Fitting a nanobody to a charged and greasy site on Endonuclease I

A protein surface that mixes charges with greasy side chains poses a double problem. A binder must cover the nonpolar patches while finding partners for the polar groups it takes away from water. Our site, on bacterial Endonuclease I, is such a surface, built from a helix, neighbouring loops and a little strand. All structures and binding effects discussed here are computed, and none is measured.

The target sequence: MKYNTGQQKVSNYNYSLQLFWRDLYGRGGMTVYSQQRFGHVKPSWTNAEHIFPMAWVVNSLNCKDRKDCRRHSKRFKFIEADLHNIYPARKDLNMARGSYSFGEVDRELEERVWLDYEFEIDHKRKLVEPPHVNKGEVARAIFYIVDAYGLNLFRKQAELLRGWNKMDLPSEEEIRRNNMIEKLQQSRNYFIDHPEVIDAIWQDVLFD

The starting nanobody: EVQLVESGGGLVQAGGSLRLSCVASGIGSISPFMAWYRQPPGNERDWVATIKDGDTEDADSVKGRFTVSRDNAKNTLYLQMNSLEPEDTATYYCWDWYKKIWGQGTLVTVSS

In silico complex, binder last:
Amino acid sequence: MKYNTGQQKVSNYNYSLQLFWRDLYGRGGMTVYSQQRFGHVKPSWTNAEHIFPMAWVVNSLNCKDRKDCRRHSKRFKFIEADLHNIYPARKDLNMARGSYSFGEVDRELEERVWLDYEFEIDHKRKLVEPPHVNKGEVARAIFYIVDAYGLNLFRKQAELLRGWNKMDLPSEEEIRRNNMIEKLQQSRNYFIDHPEVIDAIWQDVLFD
Amino acid sequence: EVQLVESGGGLVQAGGSLRLSCVASGIGSISPFMAWYRQPPGNERDWVATIKDGDTEDADSVKGRFTVSRDNAKNTLYLQMNSLEPEDTATYYCWDWYKKIWGQGTLVTVSS
């Protein structure tokens, strides 16, 4: 059963980034992964992270590349601009993740000496583990995109993210984002309002 | 074993330029995924620039002034630093994201 309709208000990614920095984070915020606070001025070390990577969308829509998708797919443009899938991140961590899947990664304490966060990366397995406080919100963003736009998710990834959704319930910040994004693009992430529904989805539509 | 060694730091007047080098020694080479960080005196390490599979990204504070590059034949990572300012004073470290190792650092001091 489909719970999210997605959005059709914003089809220009650069415009969605203007809404993102000016309106959604115009009074500052907190980066995903590194949990670093920022104020009214966008820090030089941040950019926008697609939680569901655009590389996965390009592959799912069978485009040659992201530019090709943007030129020839209206659906891609709505997905690319969907604020429910866009979070502020440190540029270096965003680039380090690339299009890696989420997973559980062995901790390496030395990388964390100068940073107060729990982000881990395994380049061999191409996995990242976000901090505990981000696990629920990344899960709900992934499931939103899958549900809203009819995309696929490997069974192992879906089972992991279902667990993260259960262990890390929606925060006040996630609710703020959902309310503001509704005003900006006329759509809500239903899984923030009703996180329990994610279990029902996977009982009915599991894939191999 | 692979060790990373930075060089090229020193004292330079504001407006000047320096090129930092990071070489891998021992058995191995620098990976396709390298970065530069810097630690100003008494502060945390800050990200400066990254090169991953030929693509580069840099902090806005150094954009247009610093350029990261690599020379695979020399097994060397570079950071070209132009229009240096006193705020650029720091110990600069190279980082290998695949091997998860730091270099020992090279000090850059920019005088006014």
């Amino acid at each position: 059963m489909k719970y999210n309709t997605g959005q059709q208000k914003v089809s220009n990614y650069n415009y969605s980034l203007q809404l993102f920095w000016r309106d959604l984070y115009g009074r500052g915020g907190m980066t995903v992964y590194s949990q670093q606070r920022f104020g009214h001025v966008k820090p030089s070390w941040t950019n926008a992270e697609h939680i569901f990577p655009m590389a996965w969308v390009v592959n799912s829509l069978n485009c040659k590349d992201r530019k090709d998708c943007r030129r020839h797919s209206k659906r891609f443009k709505f997905i690319e601009a969907d604020l429910h899938n866009i979070y502020p991140a440190r540029k270096d961590l965003n680039m380090a993740r690339g299009s890696y899947s989420f997973g559980e990664v062995d901790r390496e304490l030395e990388e964390r000496v100068w940073l107060d966060y729990e982000f881990e990366i395994d380049h061999k397995r191409k996995l990242v583990e976000p901090p505990h406080v981000n696990k629920g919100e990344v899960a709900r963003a992934i499931f939103y995109i899958v549900d809203a736009y009819g995309l696929n998710l490997f069974r192992k990834q879906a089972e992991l993210l279902r667990g993260w959704n259960k262990m890390d319930l929606p925060s006040e910040e996630e609710i703020r984002r959902n309310n503001m994004i509704e005003k900006l693009q006329q759509s809500r992430n239903y899984f923030i309002d009703h996180p329990e529904v994610i279990d029902a989805i996977w009982q009915d539509v599991l894939f191999d | 074993e692979v060790q990373l060694v930075e060089s090229g730091g020193g004292l330079v007047q504001a407006g000047g330029s320096l090129r930092l080098s990071c070489v891998a020694s021992g058995i191995g080479s620098i990976s396709p995924f390298m970065a530069w960080y810097r630690q100003p005196p008494g502060n945390e390490r800050d990200w400066v620039a990254t090169i991953k599979d030929g693509d580069t990204e840099d902090a806005d504070s150094v954009k247009g002034r610093f350029t990261v590059s690599r020379d695979n034949a020399k097994n060397t990572l570079y950071l070209q630093m132009n229009s240096l300012e006193p705020e650029d004073t720091a110990t600069y470290y190279c980082w290998d994201w695949y091997k998860k190792i730091w270099g020992q650092g090279t000090l850059v001091t920019v005088s006014s």

Numbering runs sequentially along each chain, without an antibody numbering scheme. CDR1, CDR2 and CDR3 are the binder's variable loops, and the rest is framework. In each round, a script makes substitutions in the best design so far.

Round 1 makes D55->G/D58->K in CDR2, where the two aspartates only graze target M95 and K91, respectively. The variant's predicted grip on the target is far looser than before. No reliable pose emerges. A lysine near K91 might be repelled, and glycine might loosen the loop, but the two effects cannot be separated.

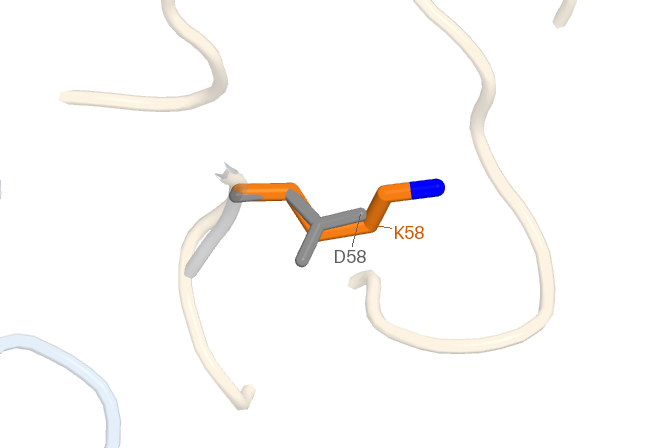
D58->K overlaid on the earlier pose, with the old side chain gray, the new one orange, and no target residue (blue in these close-ups) near enough to draw. Here and below, any dashes link polar atoms that lie close in one sampled model; the description keeps to bonds found in a majority of the models.

Round 2 makes F33->Q/D55->T. F33, in CDR1, rests against target A96 and H123, while D55 brushes M95. For the modelled complex, this is a strongly affinity-reducing change, and the binder's position becomes uncertain. Polar glutamine may cover that patch poorly, though the threonine could also be responsible.

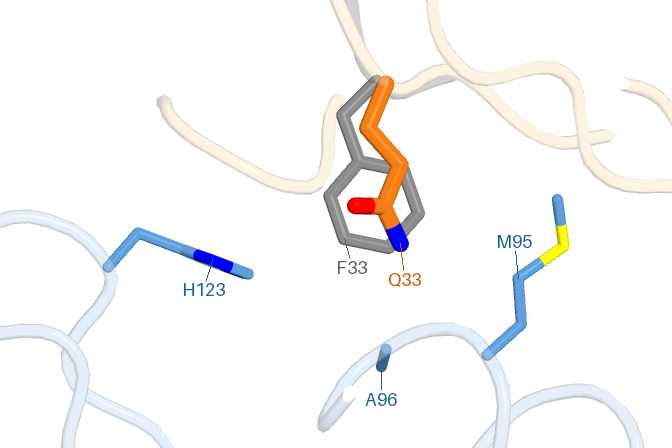
F33->Q overlaid on the earlier pose, with target M95, A96 and H123.

Round 3 pairs F33->I/K100->R, again replacing the ring beside A96 and H123. K100, in CDR3, forms salt bridges with target E108 and E111 and hydrogen-bonds to the backbone of I121. Predicted binding worsens, with no dependable pose. Isoleucine stays greasy and arginine stays positive, so one or both positions may care about shape as well.

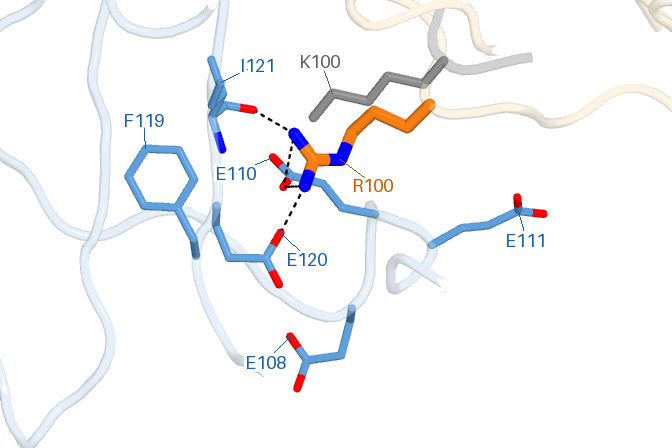
K100->R with target E108, E110, E111, F119, E120 and I121.

Round 4 makes W97->L/K100->Y in CDR3. W97 lies against target L93, A96 and I121, and K100 holds the two glutamates. Affinity is estimated to be far lower than that of the best design so far. The model cannot place the variant with confidence. Leucine offers less nonpolar surface and tyrosine cannot form salt bridges, and either loss could matter.

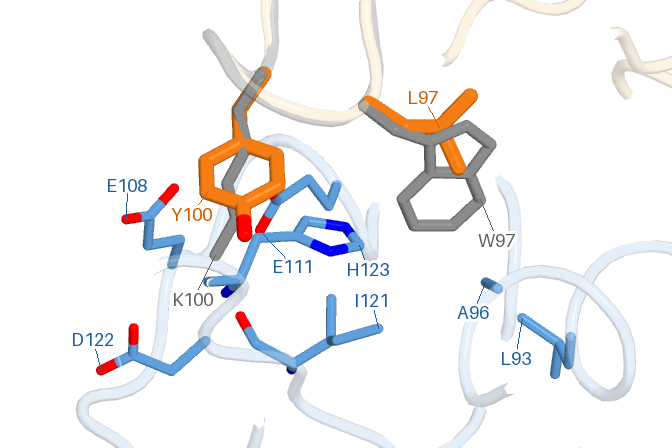
W97->L/K100->Y overlaid on the earlier pose, with target L93, A96, E108, E111, I121, D122 and H123.

Round 5 makes Y98->R, replacing a CDR3 ring that leans on target H123. The computed affinity appears much lower. There is no trustworthy pose to inspect, but a positive charge may be unwelcome beside H123 and the nearby target K124.

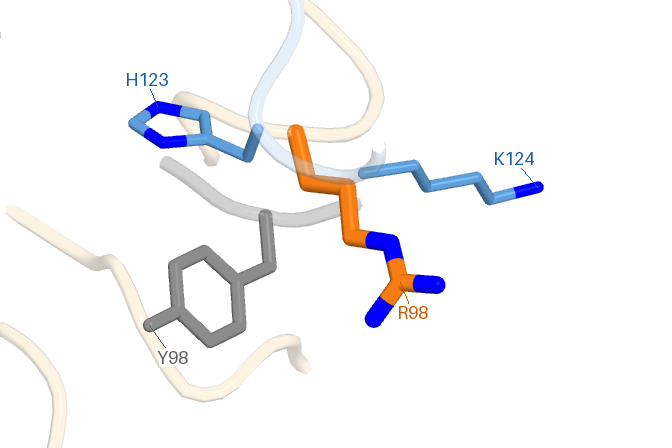
Y98->R with target H123 and K124.

Round 6 makes D53->G/E57->A in CDR2. D53 has no lasting target contact, whereas E57 forms a salt bridge with target K91 and touches M95. The predicted grip is much looser, and the pose is unresolved. Losing the bridge is a natural explanation, although the glycine could also unsettle the loop.

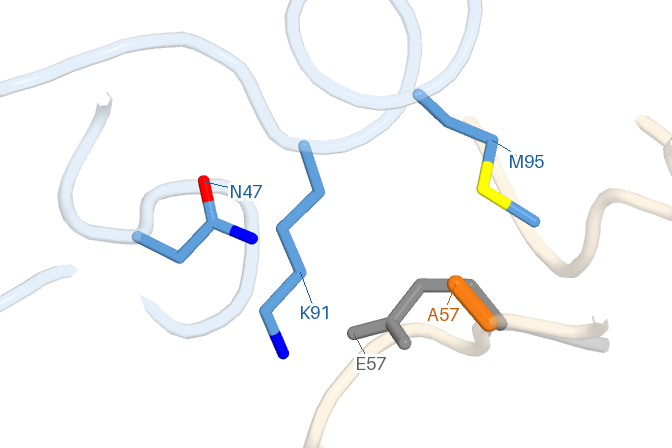
E57->A with target N47, K91 and M95.

Round 7 makes F33->W/A59->N. F33 sits against A96 and H123, and A59, in CDR2, only just reaches target S44. In the modelled complex this is an affinity-enhancing change, and the variant becomes the best design so far. W33 keeps the same partners, while N59 hydrogen-bonds to S44 and fits against both S44 and target W45. The new contacts suggest that asparagine helps, but this pair alone cannot assign the credit.

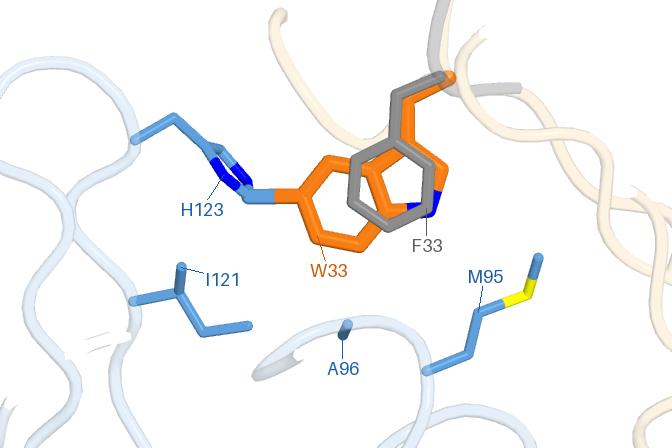
F33->W with target M95, A96, I121 and H123.

Round 8 makes N59->Y, replacing the amide that has just engaged S44 and W45. Binding is predicted to worsen sharply, and no clear pose is found. Tyrosine can hydrogen-bond, but its hydroxyl sits at the end of a bulky ring, probably too far out to stand in for the amide.

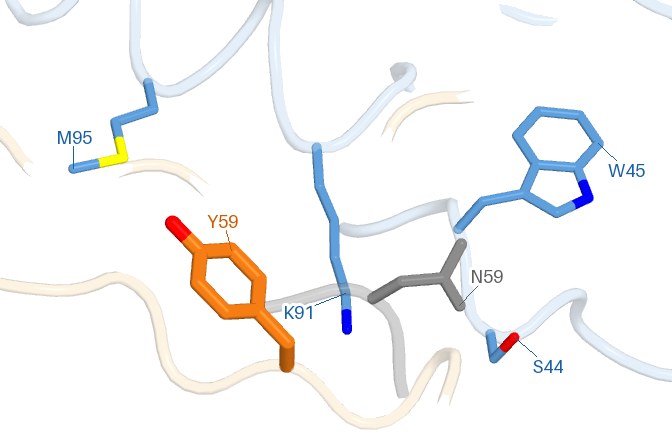
N59->Y with target S44, W45, K91 and M95.

Round 9 tries N59->M at the same contact with S44 and W45. Estimated affinity falls far below that of the best design so far, without a convincing pose. Methionine is flexible and could lie against a tryptophan, but it is a poor hydrogen-bond partner for S44, so greasy contact alone seems insufficient.

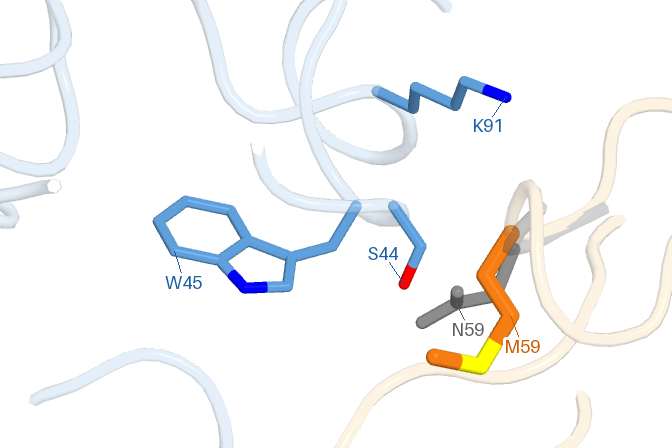
N59->M with target S44, W45 and K91.

Round 10 makes N59->A, exchanging the amide beside S44 and W45 for the original methyl group. Affinity appears much lower in the prediction, and the pose is again uncertain. This variant differs from the start only by W33, so tryptophan alone does not reproduce the gain of round 7. That gain evidently depends on N59.

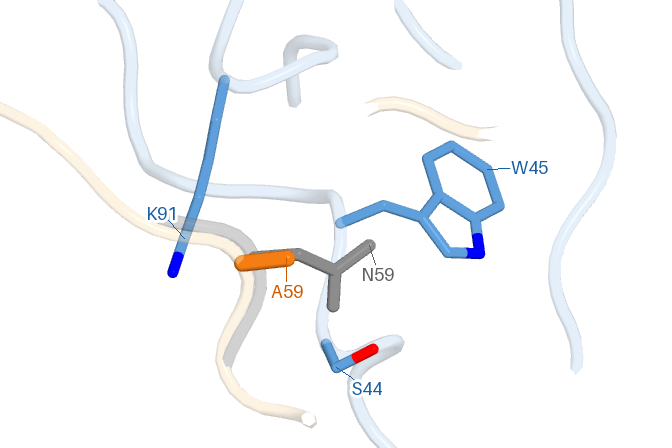
N59->A with target S44, W45 and K91.

Round 11 makes D55->N, at the aspartate that skims target M95. The modelled grip is looser than before. N55 touches M95 just as lightly, so the contacts do not explain the loss. The negative charge may support the loop or act at longer range, which would also fit rounds 1 and 2.

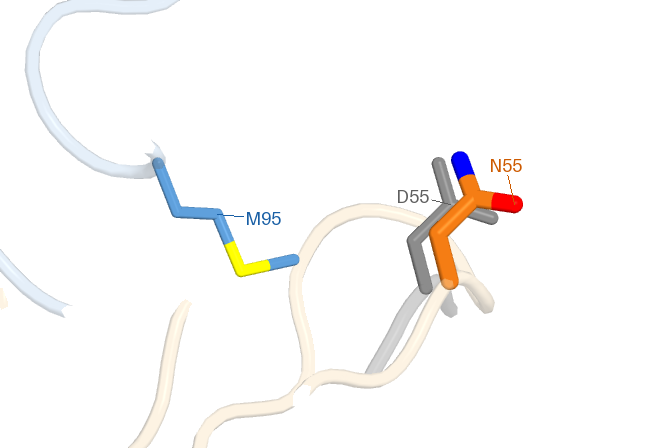
D55->N with target M95.

Round 12 makes N59->S, again changing the partner of S44 and W45. This is predicted to be a strongly affinity-reducing change, and no settled pose results. Serine is polar but may be too short. Taken with tyrosine, methionine and alanine, it suggests that the site needs a hydrogen-bonding group at asparagine's particular reach.

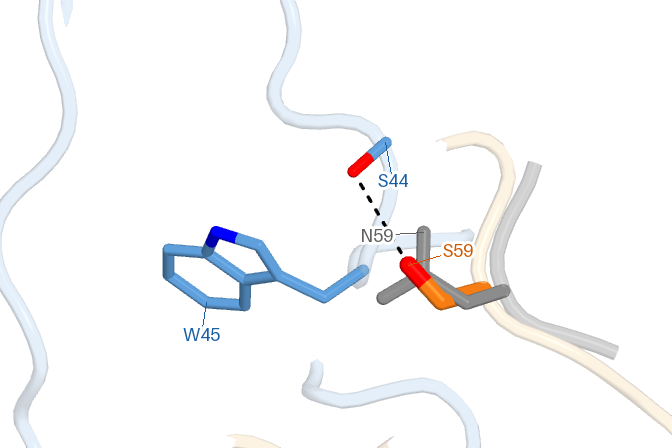
N59->S with target S44 and W45.

Round 13 makes W33->F, at the ring that covers A96 and H123. Predicted binding improves greatly, and this becomes the best design so far, with N59 retained. F33 touches the same two residues, so the contacts do not account for the difference, though the smaller ring may fit more comfortably. The gain in round 7 seems to have come despite the tryptophan: a helpful substitution can hide a costly companion.

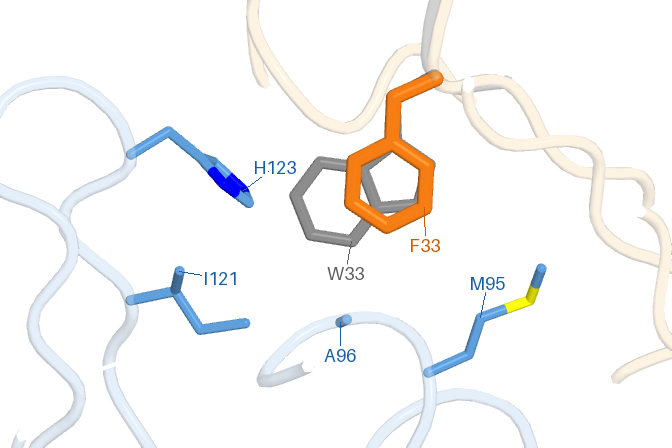
W33->F with target M95, A96, I121 and H123.

Round 14 makes K52->M in CDR2, where the lysine donates a hydrogen bond to the backbone of target M95. Affinity is estimated to be far lower than that of the best design so far. The variant has no reliable pose. Methionine keeps a long chain but lacks the charged amino group, probably leaving the backbone carbonyl without its partner.

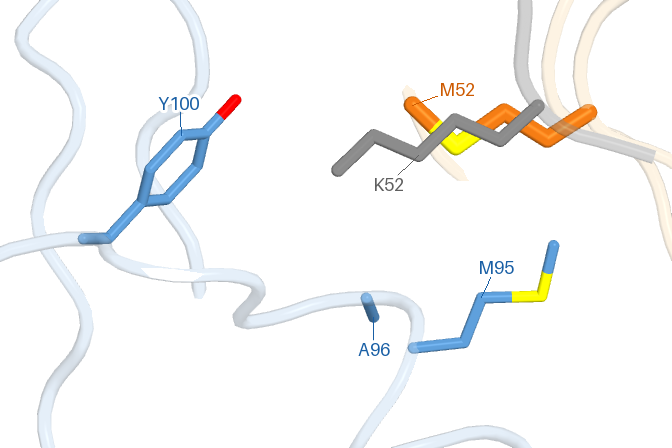
K52->M with target M95, A96 and Y100.

Round 15 makes Y98->L, at the ring resting on H123. The computed affinity appears about the same, and the best design so far keeps its tyrosine. L98 also lies against H123. Set beside the arginine of round 5, this suggests that an uncharged, largely nonpolar side chain suffices and that the ring is optional.

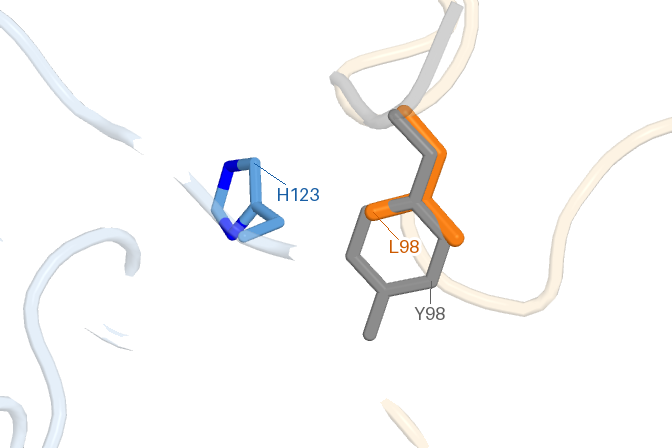
Y98->L with target H123.

The best design overall comes from round 13. It differs from the start only by A59->N, has a confidently modelled interface, and is predicted to bind far better.

Its sequence: EVQLVESGGGLVQAGGSLRLSCVASGIGSISPFMAWYRQPPGNERDWVATIKDGDTEDNDSVKGRFTVSRDNAKNTLYLQMNSLEPEDTATYYCWDWYKKIWGQGTLVTVSS

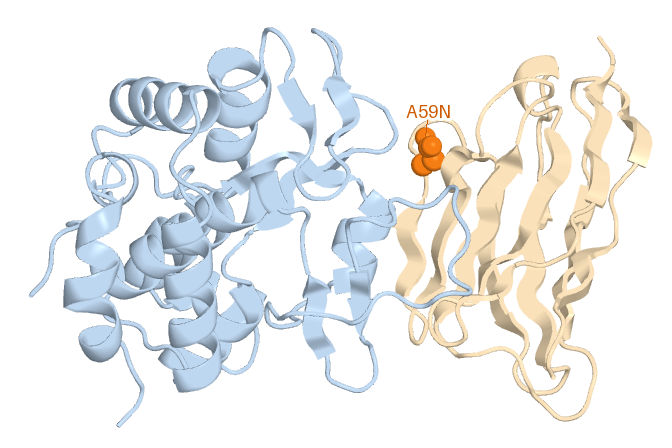
The final complex, with the target pale blue, the binder pale orange and the changed side chain, N59, as orange spheres.

What does this target want from a binder? The predictions favor asparagine at binder position 59, hydrogen-bonded to target S44 and nestled against W45. At 33 they favor phenylalanine over tryptophan for covering A96 and H123. They also favor lysine at 52, which bonds to the M95 backbone, and aspartate at 55, for reasons that remain unclear. Position 98 accepts tyrosine or leucine against H123.

Other support comes only from paired substitutions and is less certain: W97 covers target L93, A96 and I121, E57 pairs with K91, and K100 pairs with E108. The modelled interface also relies on untested framework residues. Binder D60 bridges to target K42 and K91, Y37 hydrogen-bonds to D92, W47 meets W45, K91 and D92, and R45 and W102 lie against W114.

The predictions argue against a much shorter, bulkier or greasier residue at 59, extra bulk at 33, arginine at 98, and removing the charge at 52 or 55. They favor keeping the existing charge pairs and nonpolar cover, and adding a polar contact of just the length that the S44 loop can use.